Client: This site on altronate oxidoreductase, from Gammaproteobacteria, mixes lysines and arginines with greasy and aromatic side chains, spread over helices, loops and a short strand. How does a 68-residue minibinder satisfy both kinds of chemistry?

Target: MLIVDDIKPYKERKVAILNGAHTALVPVAFQAGLDTVGEAMNDAEICSFVEKAIYQEIIPVLDLPRDELASFASAVTGRFRNPYIKHQLLSIALNGMTKYRTRILPQLLAGQKKEGALPTRLTFALAALIAFYRGERNGENYPVQDDAEWMESYKALWAQHRDAQITTGELVKAVLSVESHWEQDLTKVPGLVDRVTQDLDAILRDGMRAAVKPLC

Starting binder: GEYMTLAELFEYFWDVQNEFAKRAAEEGSEEKLEEIDRLWFEFDEVFDDTEDVEKLISIFNQLLDIFN

Folding the sequences together gives this model.
Amino acid sequence: MLIVDDIKPYKERKVAILNGAHTALVPVAFQAGLDTVGEAMNDAEICSFVEKAIYQEIIPVLDLPRDELASFASAVTGRFRNPYIKHQLLSIALNGMTKYRTRILPQLLAGQKKEGALPTRLTFALAALIAFYRGERNGENYPVQDDAEWMESYKALWAQHRDAQITTGELVKAVLSVESHWEQDLTKVPGLVDRVTQDLDAILRDGMRAAVKPLC
Amino acid sequence: GEYMTLAELFEYFWDVQNEFAKRAAEEGSEEKLEEIDRLWFEFDEVFDDTEDVEKLISIFNQLLDIFN
């Protein structure tokens, strides 16, 4: 029989660390050519990106005991390396816009407020997520699944971008201004549009591996 | 034990998942591996969204039934 406990502290670290790490790594690792969480954790650069996002950007903004957060993060990354489970990155990618908003955005905003600067890896993950909605990797299409409004918006935005009808900055502003999704106007977050645009341009021009390398 | 917290239920689910994934891999069953993975993501989502204990237990029983 379950005993009702105050689950909020556990859920806070679980969502921010476990689910936040998944959500941050998926668009980066998949567009770097990897297919599973285990592959991402065995890739030296992608693993470093994820671990630095956890320890340098997520944990410092959580209001919980640091030794408990570090212990939980160690357990999480250990489980991501499970050699018998192939957690498909495309499966985790489902509804990625909502997952970013609920799992990562709170820590991005808290970090910006606390430090006066954007958490660079969490911000890069947003650029990578936007790139993921192009739906192609190395010239091959892959399925993207999200709410109908996001699927329609990204289809139109990426088509306009391919046709040079909008710039990368205009695409980023269009995504970040959707208050019905973000529950605020993210274009008002200092430096966010500019940094996401810079990271997205780097991904589009140089590929994911080169773009993420300074953050590894 | 007759009682556990929701946090303990989550940890127990993850431990069983790890053990069952090992067993399914040793049997060469990709179908069981896929089902274990699907149940994990469903459990994780329900845990975050609703904390619906009856649904969490139902999903856990589906996990346990993979080999029974």

Consultant: We can compare each mutant with the parent, meaning the best design so far. All structures and outcomes here are a model's predictions, not laboratory measurements.

Client: Take K22P. The binder's K22, in helix 1, rests against the target's Y84.

Consultant: It ranks worse, and the model cannot place the binder reliably. Proline lacks a backbone NH, so it probably disrupts the helix as well as removing lysine's contact with the ring.

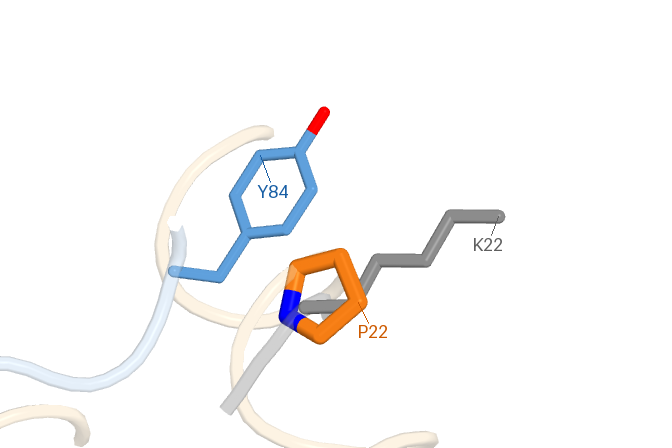
K22P beside target Y84, with the old side chain gray, the new one orange and target residues blue. Dashes in these pictures mark polar contacts in a single prediction; the description keeps to bonds found in a majority of the models.

Client: What about N18E with D37S? N18 in helix 1 hydrogen-bonds to target N82, while D37 in helix 2 only grazes target I85, K86 and H87.

Consultant: That is a predicted gain, and the mutant becomes the parent. E18 forms a salt bridge with target R79, and S37 stays peripheral. Binder Q17 and W40 also pick up contacts with target H87. The new charge pair is a plausible reason, though the swaps arrive together.

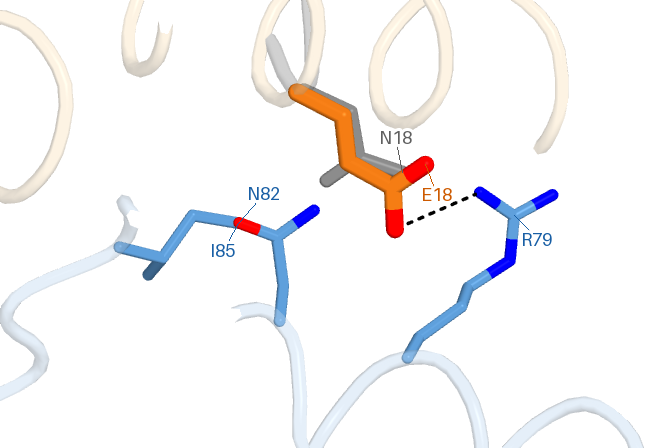
N18E with target R79, N82 and I85.

Client: A7G and L9F are both in helix 1. A7 leans on target Y10, and L9 hardly reaches target I3.

Consultant: Predicted affinity increases, so both carry forward. G7 largely lets go of Y10, but F9 settles against I3, and binder L6 gains a backbone hydrogen bond with target V4. A better fit along the target's strand may be responsible, without either swap earning sole credit.

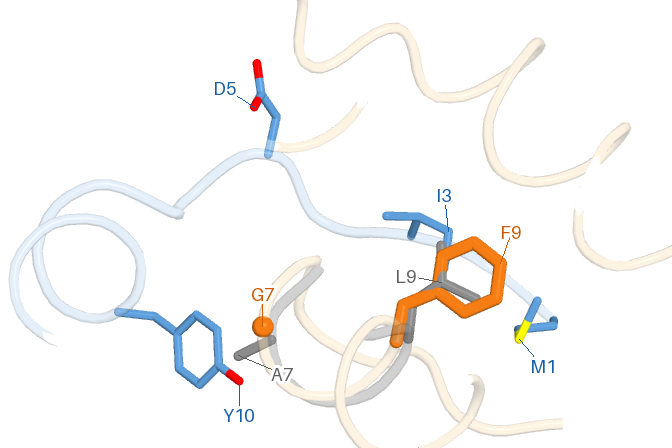
A7G and L9F with target M1, I3, D5 and Y10.

Client: What does E18F do, given E18's salt bridge to target R79?

Consultant: The modelled interaction gets weaker. F18 lies against target N82, P83 and Y84, but its bridge is gone, as is the one from binder E11 to R79. That suggests pairing with the arginine is worth more here than added nonpolar contact.

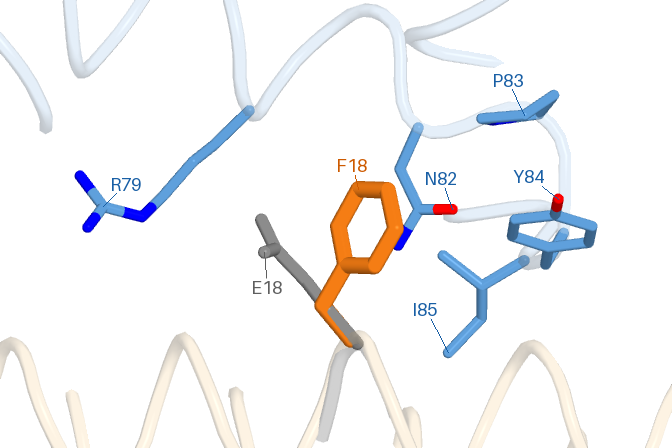
E18F with target R79, N82, P83, Y84 and I85.

Client: Consider F10S with E51S. F10 in helix 1 nestles against target Y10, K14 and L18. E51, in a loop, touches target I7 and bridges to K11, close to the like-charged D5.

Consultant: The predicted loss is large, and no dependable binding mode emerges. Serine can hardly fill a phenyl ring's space, which is my suspicion, but losing E51's bridge could contribute.

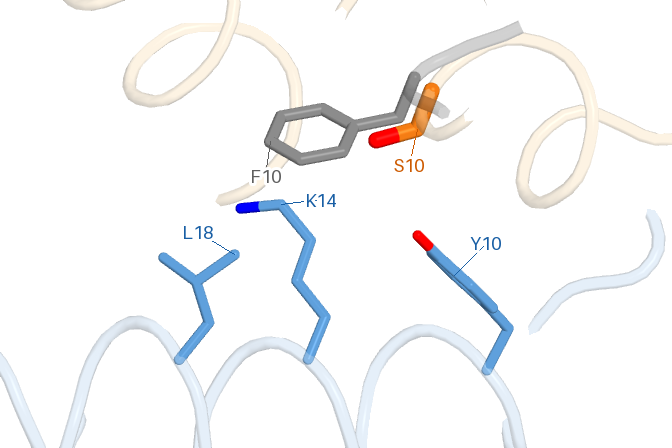
F10S with target Y10, K14 and L18.

Client: And Q17G with F41W? Q17 touches target I85 and hydrogen-bonds to H87; F41 in helix 2 sits against target H87, S91 and I92.

Consultant: This mutant ranks far worse. W41 reaches target H22 and hydrogen-bonds to H87, but leaves S91, while G17 only brushes I85. Glycine removes the glutamine's contacts and may loosen the helix, so I cannot single out the tryptophan.

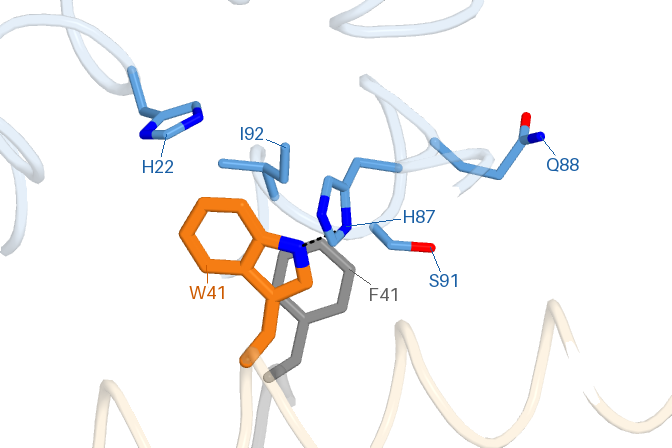
F41W with target H22, H87, Q88, S91 and I92.

Client: Suppose that same F41 takes F41Y, alongside S37D. S37 just skims target K86 and H87.

Consultant: The predicted effect is negative. Both new residues hydrogen-bond to H87, while binder Q17 loses its bond there and Y41 leaves S91. The new partners may simply displace an existing one.

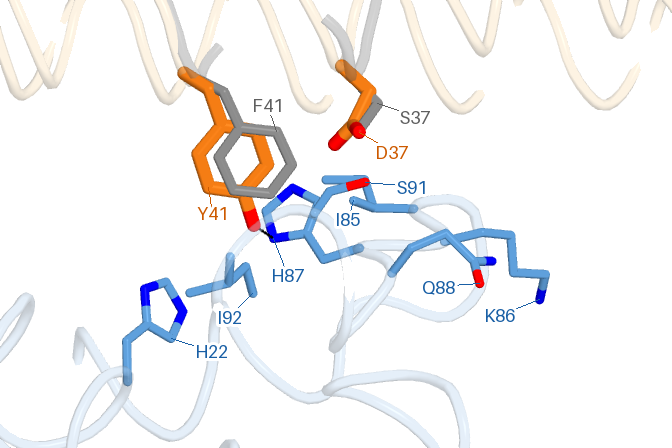
F41Y and S37D with target H22, I85, K86, H87, Q88, S91 and I92.

Client: How about F41Y with D48P? D48, in helix 2, forms salt bridges with target K14 and R103 and a backbone hydrogen bond with K11.

Consultant: Predicted affinity decreases. Y41 keeps the ring's contacts and adds hydrogen bonds to target H87 and the Q88 backbone. P48 retains the K11 bond and touches target V15, but cannot form salt bridges. Their loss may outweigh whatever tyrosine offers.

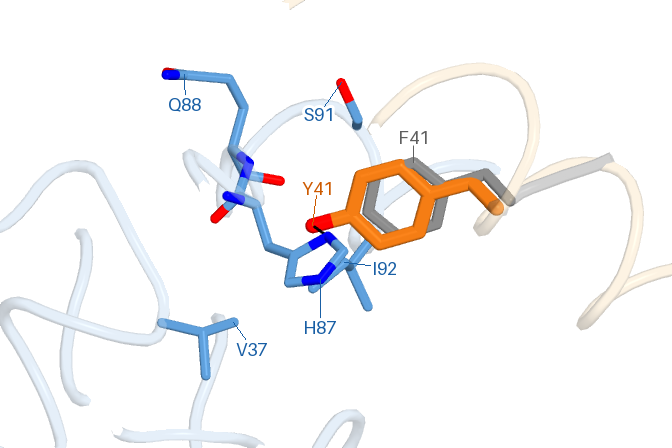
F41Y with target V37, H87, Q88, S91 and I92.

Client: What if D48K alone replaces that bridging aspartate?

Consultant: It ranks worse. K48 keeps the backbone bond and touches target V15 and R103, but now positive charge sits beside that arginine. With the proline mutant, this points to a preference for an acid here.

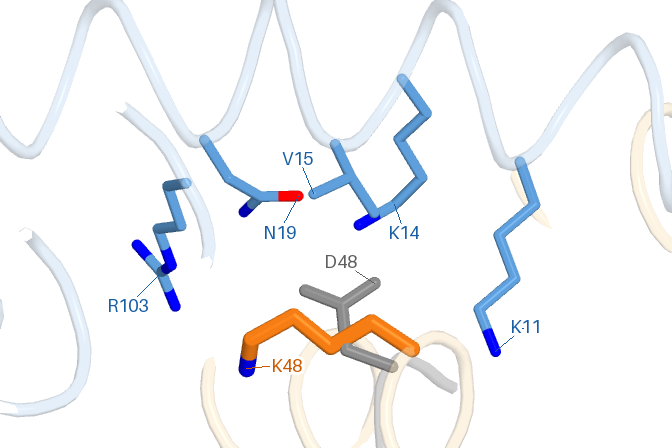
D48K with target K11, K14, V15, N19 and R103.

Client: Next is F9M with F47Q. F9 contacts target I3, and F47 in helix 2 covers target I7, Y10 and K14.

Consultant: The modelled interaction gets much weaker. M9 still meets I3, whereas Q47 makes only glancing contacts, and binder E11 loses hold of target Y10. Stripping a ring from this nonpolar patch looks the likelier cause, though it is not isolated.

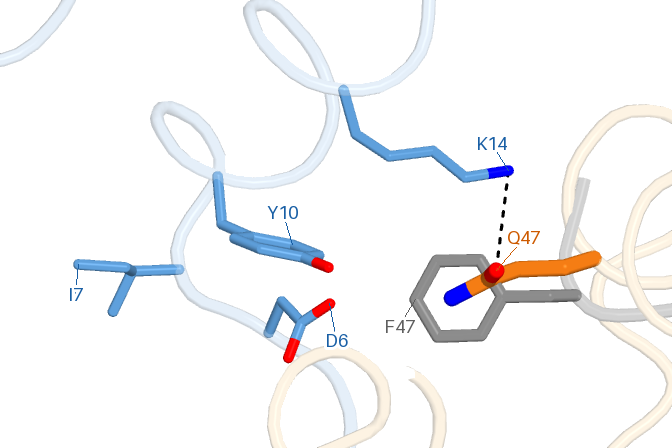
F47Q with target D6, I7, Y10 and K14.

Client: What of T5H with F10M? T5, on the binder's strand, lightly touches target I3, V4 and D6, and F10 meets target Y10, K14 and L18.

Consultant: A large predicted loss follows. H5 gains a hydrogen bond to D6, but M10 falls short of L18, and binder W40 loses L18 too. Flexible methionine may fill this space less well than a rigid ring, with the caveat that two positions change.

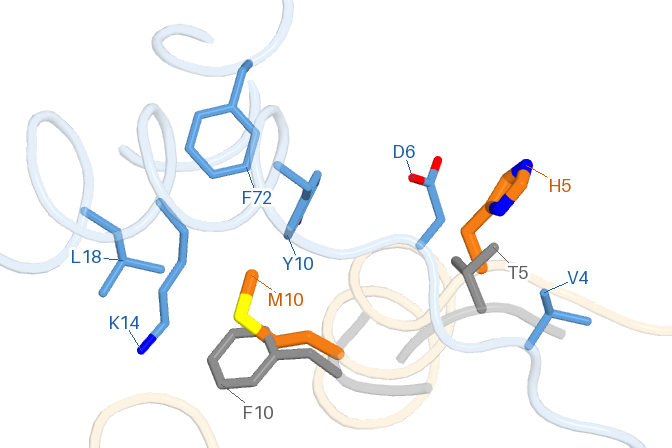
F10M and T5H with target V4, D6, Y10, K14, L18 and F72.

Client: Then E11Q with L33M. E11 in helix 1 touches and hydrogen-bonds to target Y10 and bridges to R79. L33 in helix 2 is at the fringe of target Y84.

Consultant: Here the predicted effect is negative. Q11 preserves the hydrogen bond but has no charge for R79, and M33 remains marginal. Binder Q17 also loses its contacts. The missing salt bridge is a reasonable suspect.

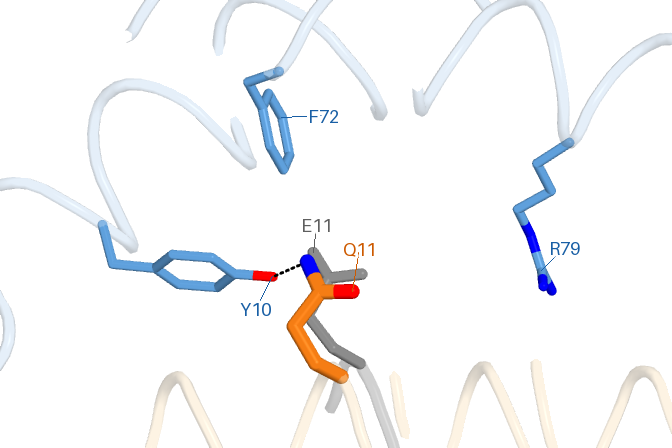
E11Q with target Y10, F72 and R79.

Client: A21D changes a small helix 1 residue that lies against target Y84. How does it fare?

Consultant: Predicted affinity drops sharply. D21 touches target Y84 and I85, while binder Q17 loses I85 and H87. A carboxylate pressed against these side chains probably sheds water without finding a compensating charge.

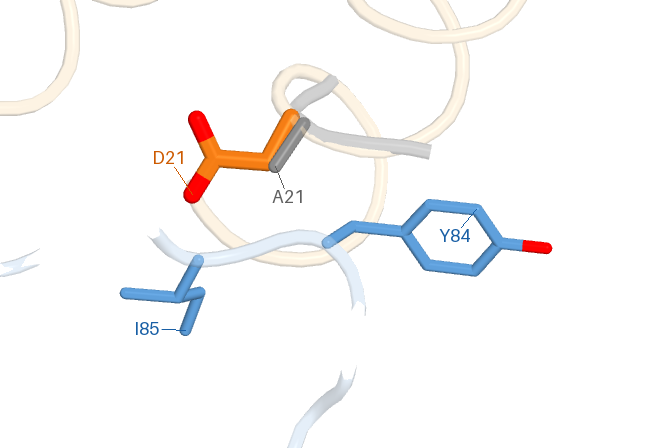
A21D with target Y84 and I85.

Client: And Q17T with W40Q? Q17 engages target I85 and H87, and W40 in helix 2 spans target L18, H22 and H87.

Consultant: That ranks far worse. Q40 hydrogen-bonds to H87 but gives up the broad ring contact, and T17 scarcely reaches I85. Binder D15 also loses its bridge to target R79. Both replacements are smaller, and either could leave the interface underfilled.

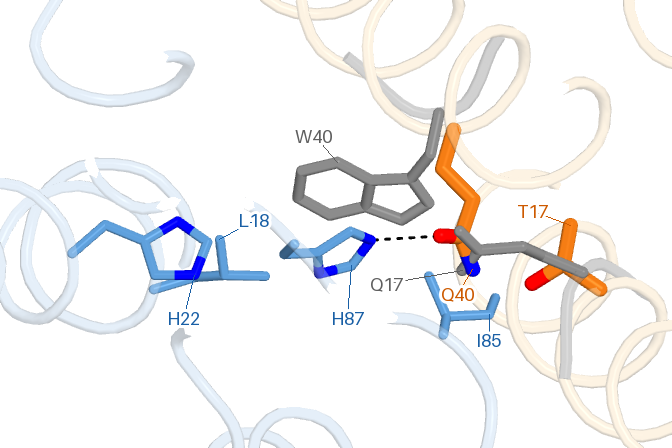
W40Q and Q17T with target L18, H22, I85 and H87.

Client: Take L6R, at the start of helix 1. L6 touches target I3, D5 and I7 and shares a backbone hydrogen bond with V4.

Consultant: The modelled interaction gets stronger, making this the parent. R6 keeps only the backbone bond, but binder T5 and G7 now hydrogen-bond to target D6. Binder E51 loses its bridge to target K11. Arginine forms no salt bridge itself, so the benefit may come from its neighbours settling differently.

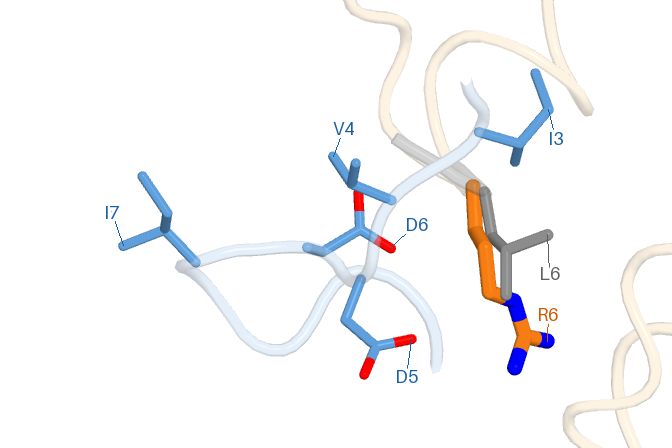
L6R with target I3, V4, D5, D6 and I7.

Client: What about F9Y, where F9 rests on target I3?

Consultant: The ranking is essentially unchanged, and the parent keeps phenylalanine. Y9 also rests on I3, although binder M4 loses that contact. The hydroxyl seems to add nothing useful.

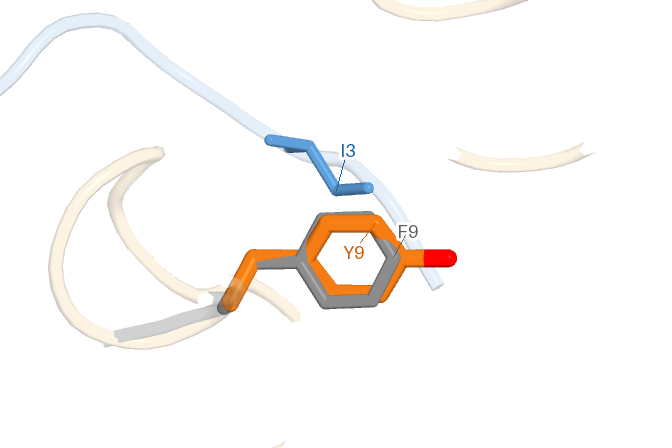
F9Y with target I3.

Client: Now F10Y with I57V. F10 is against target Y10, K14 and L18, and I57 in helix 3 just grazes target I3.

Consultant: It is a predicted loss. Y10 on the binder keeps the same partners, and V57 has no consistent target contact. The contacts do not really explain this; a poorly accommodated hydroxyl or looser binder core is possible.

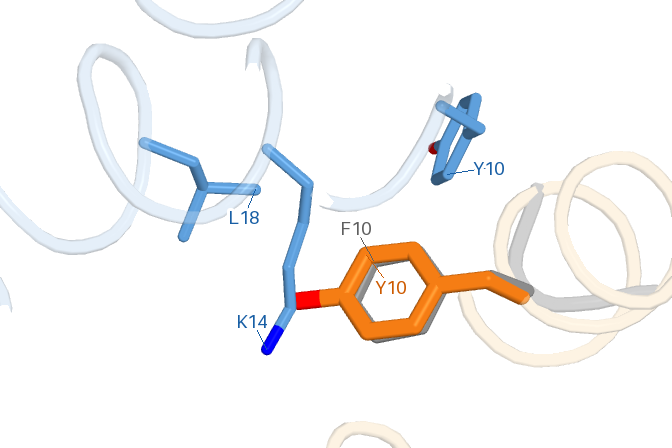
F10Y with target Y10, K14 and L18.

Client: And W14Q? W14, in helix 1, lies against target L18, R79 and F80.

Consultant: Predicted affinity increases, and the swap is kept. Q14 touches only R79. Binder E18 gains contact with target N82, and S37 hydrogen-bonds to target H87 as Q17 lets go of it. A smaller polar residue may let the helices seat better, but the contacts leave the cause uncertain.

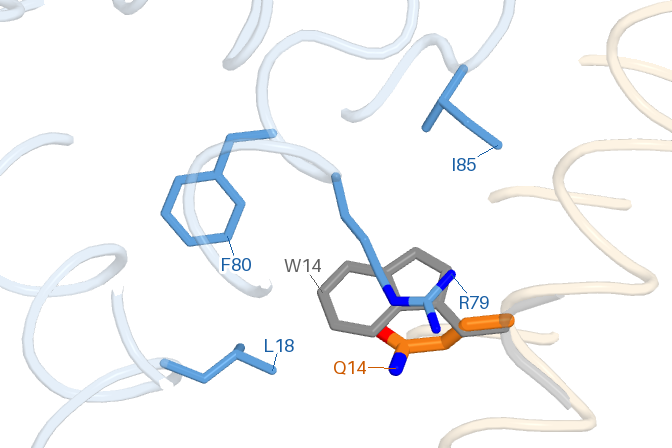
W14Q with target L18, R79, F80 and I85.

Client: Which design comes out best overall?

Consultant: That latest parent, carrying L6R, A7G, L9F, W14Q, N18E and D37S. It ranks far better than the start, with a confidently modelled interface.

Final binder: GEYMTRGEFFEYFQDVQEEFAKRAAEEGSEEKLEEISRLWFEFDEVFDDTEDVEKLISIFNQLLDIFN

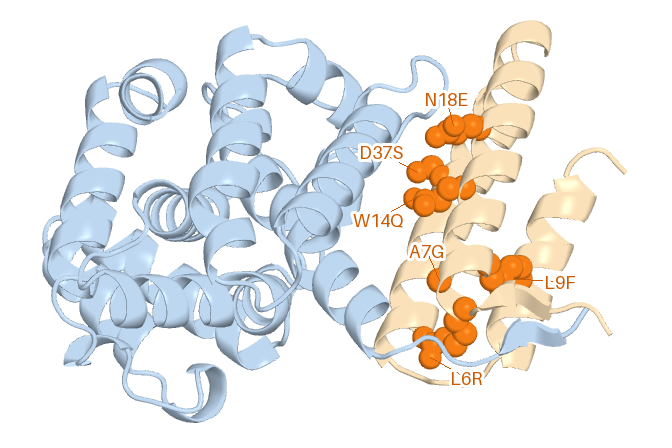
The final complex, with the target pale blue, the binder pale orange and side chains that differ from the start as orange spheres.

Client: So what does this target want from a binder?

Consultant: The predictions favor acids facing its positive charges: binder E11, D15 and E18 around target R79, and D44 and D48 near target K14 and R103. They also favor rings at selected positions, though that evidence comes from paired swaps. Binder F10 and F47 cover target Y10 and K14, W40 spans target L18, H22 and H87, and F41 meets target H87, S91 and I92.

Along the target's opening strand, the favored design uses backbone hydrogen bonds from binder residues 2, 4 and 6, with an aromatic residue at 9 against target I3. Elsewhere it has glutamine at 14 and 17, serine at 37 and a small nonpolar residue at 21.

The predictions argue against charge at 21, proline at 22, and giving up the acids at 18 or 48. Extra bulk or hydrogen bonds alone are a poor guide: position 14 does better without its ring, and the mutants adding a hydrogen bond from position 41 all rank worse.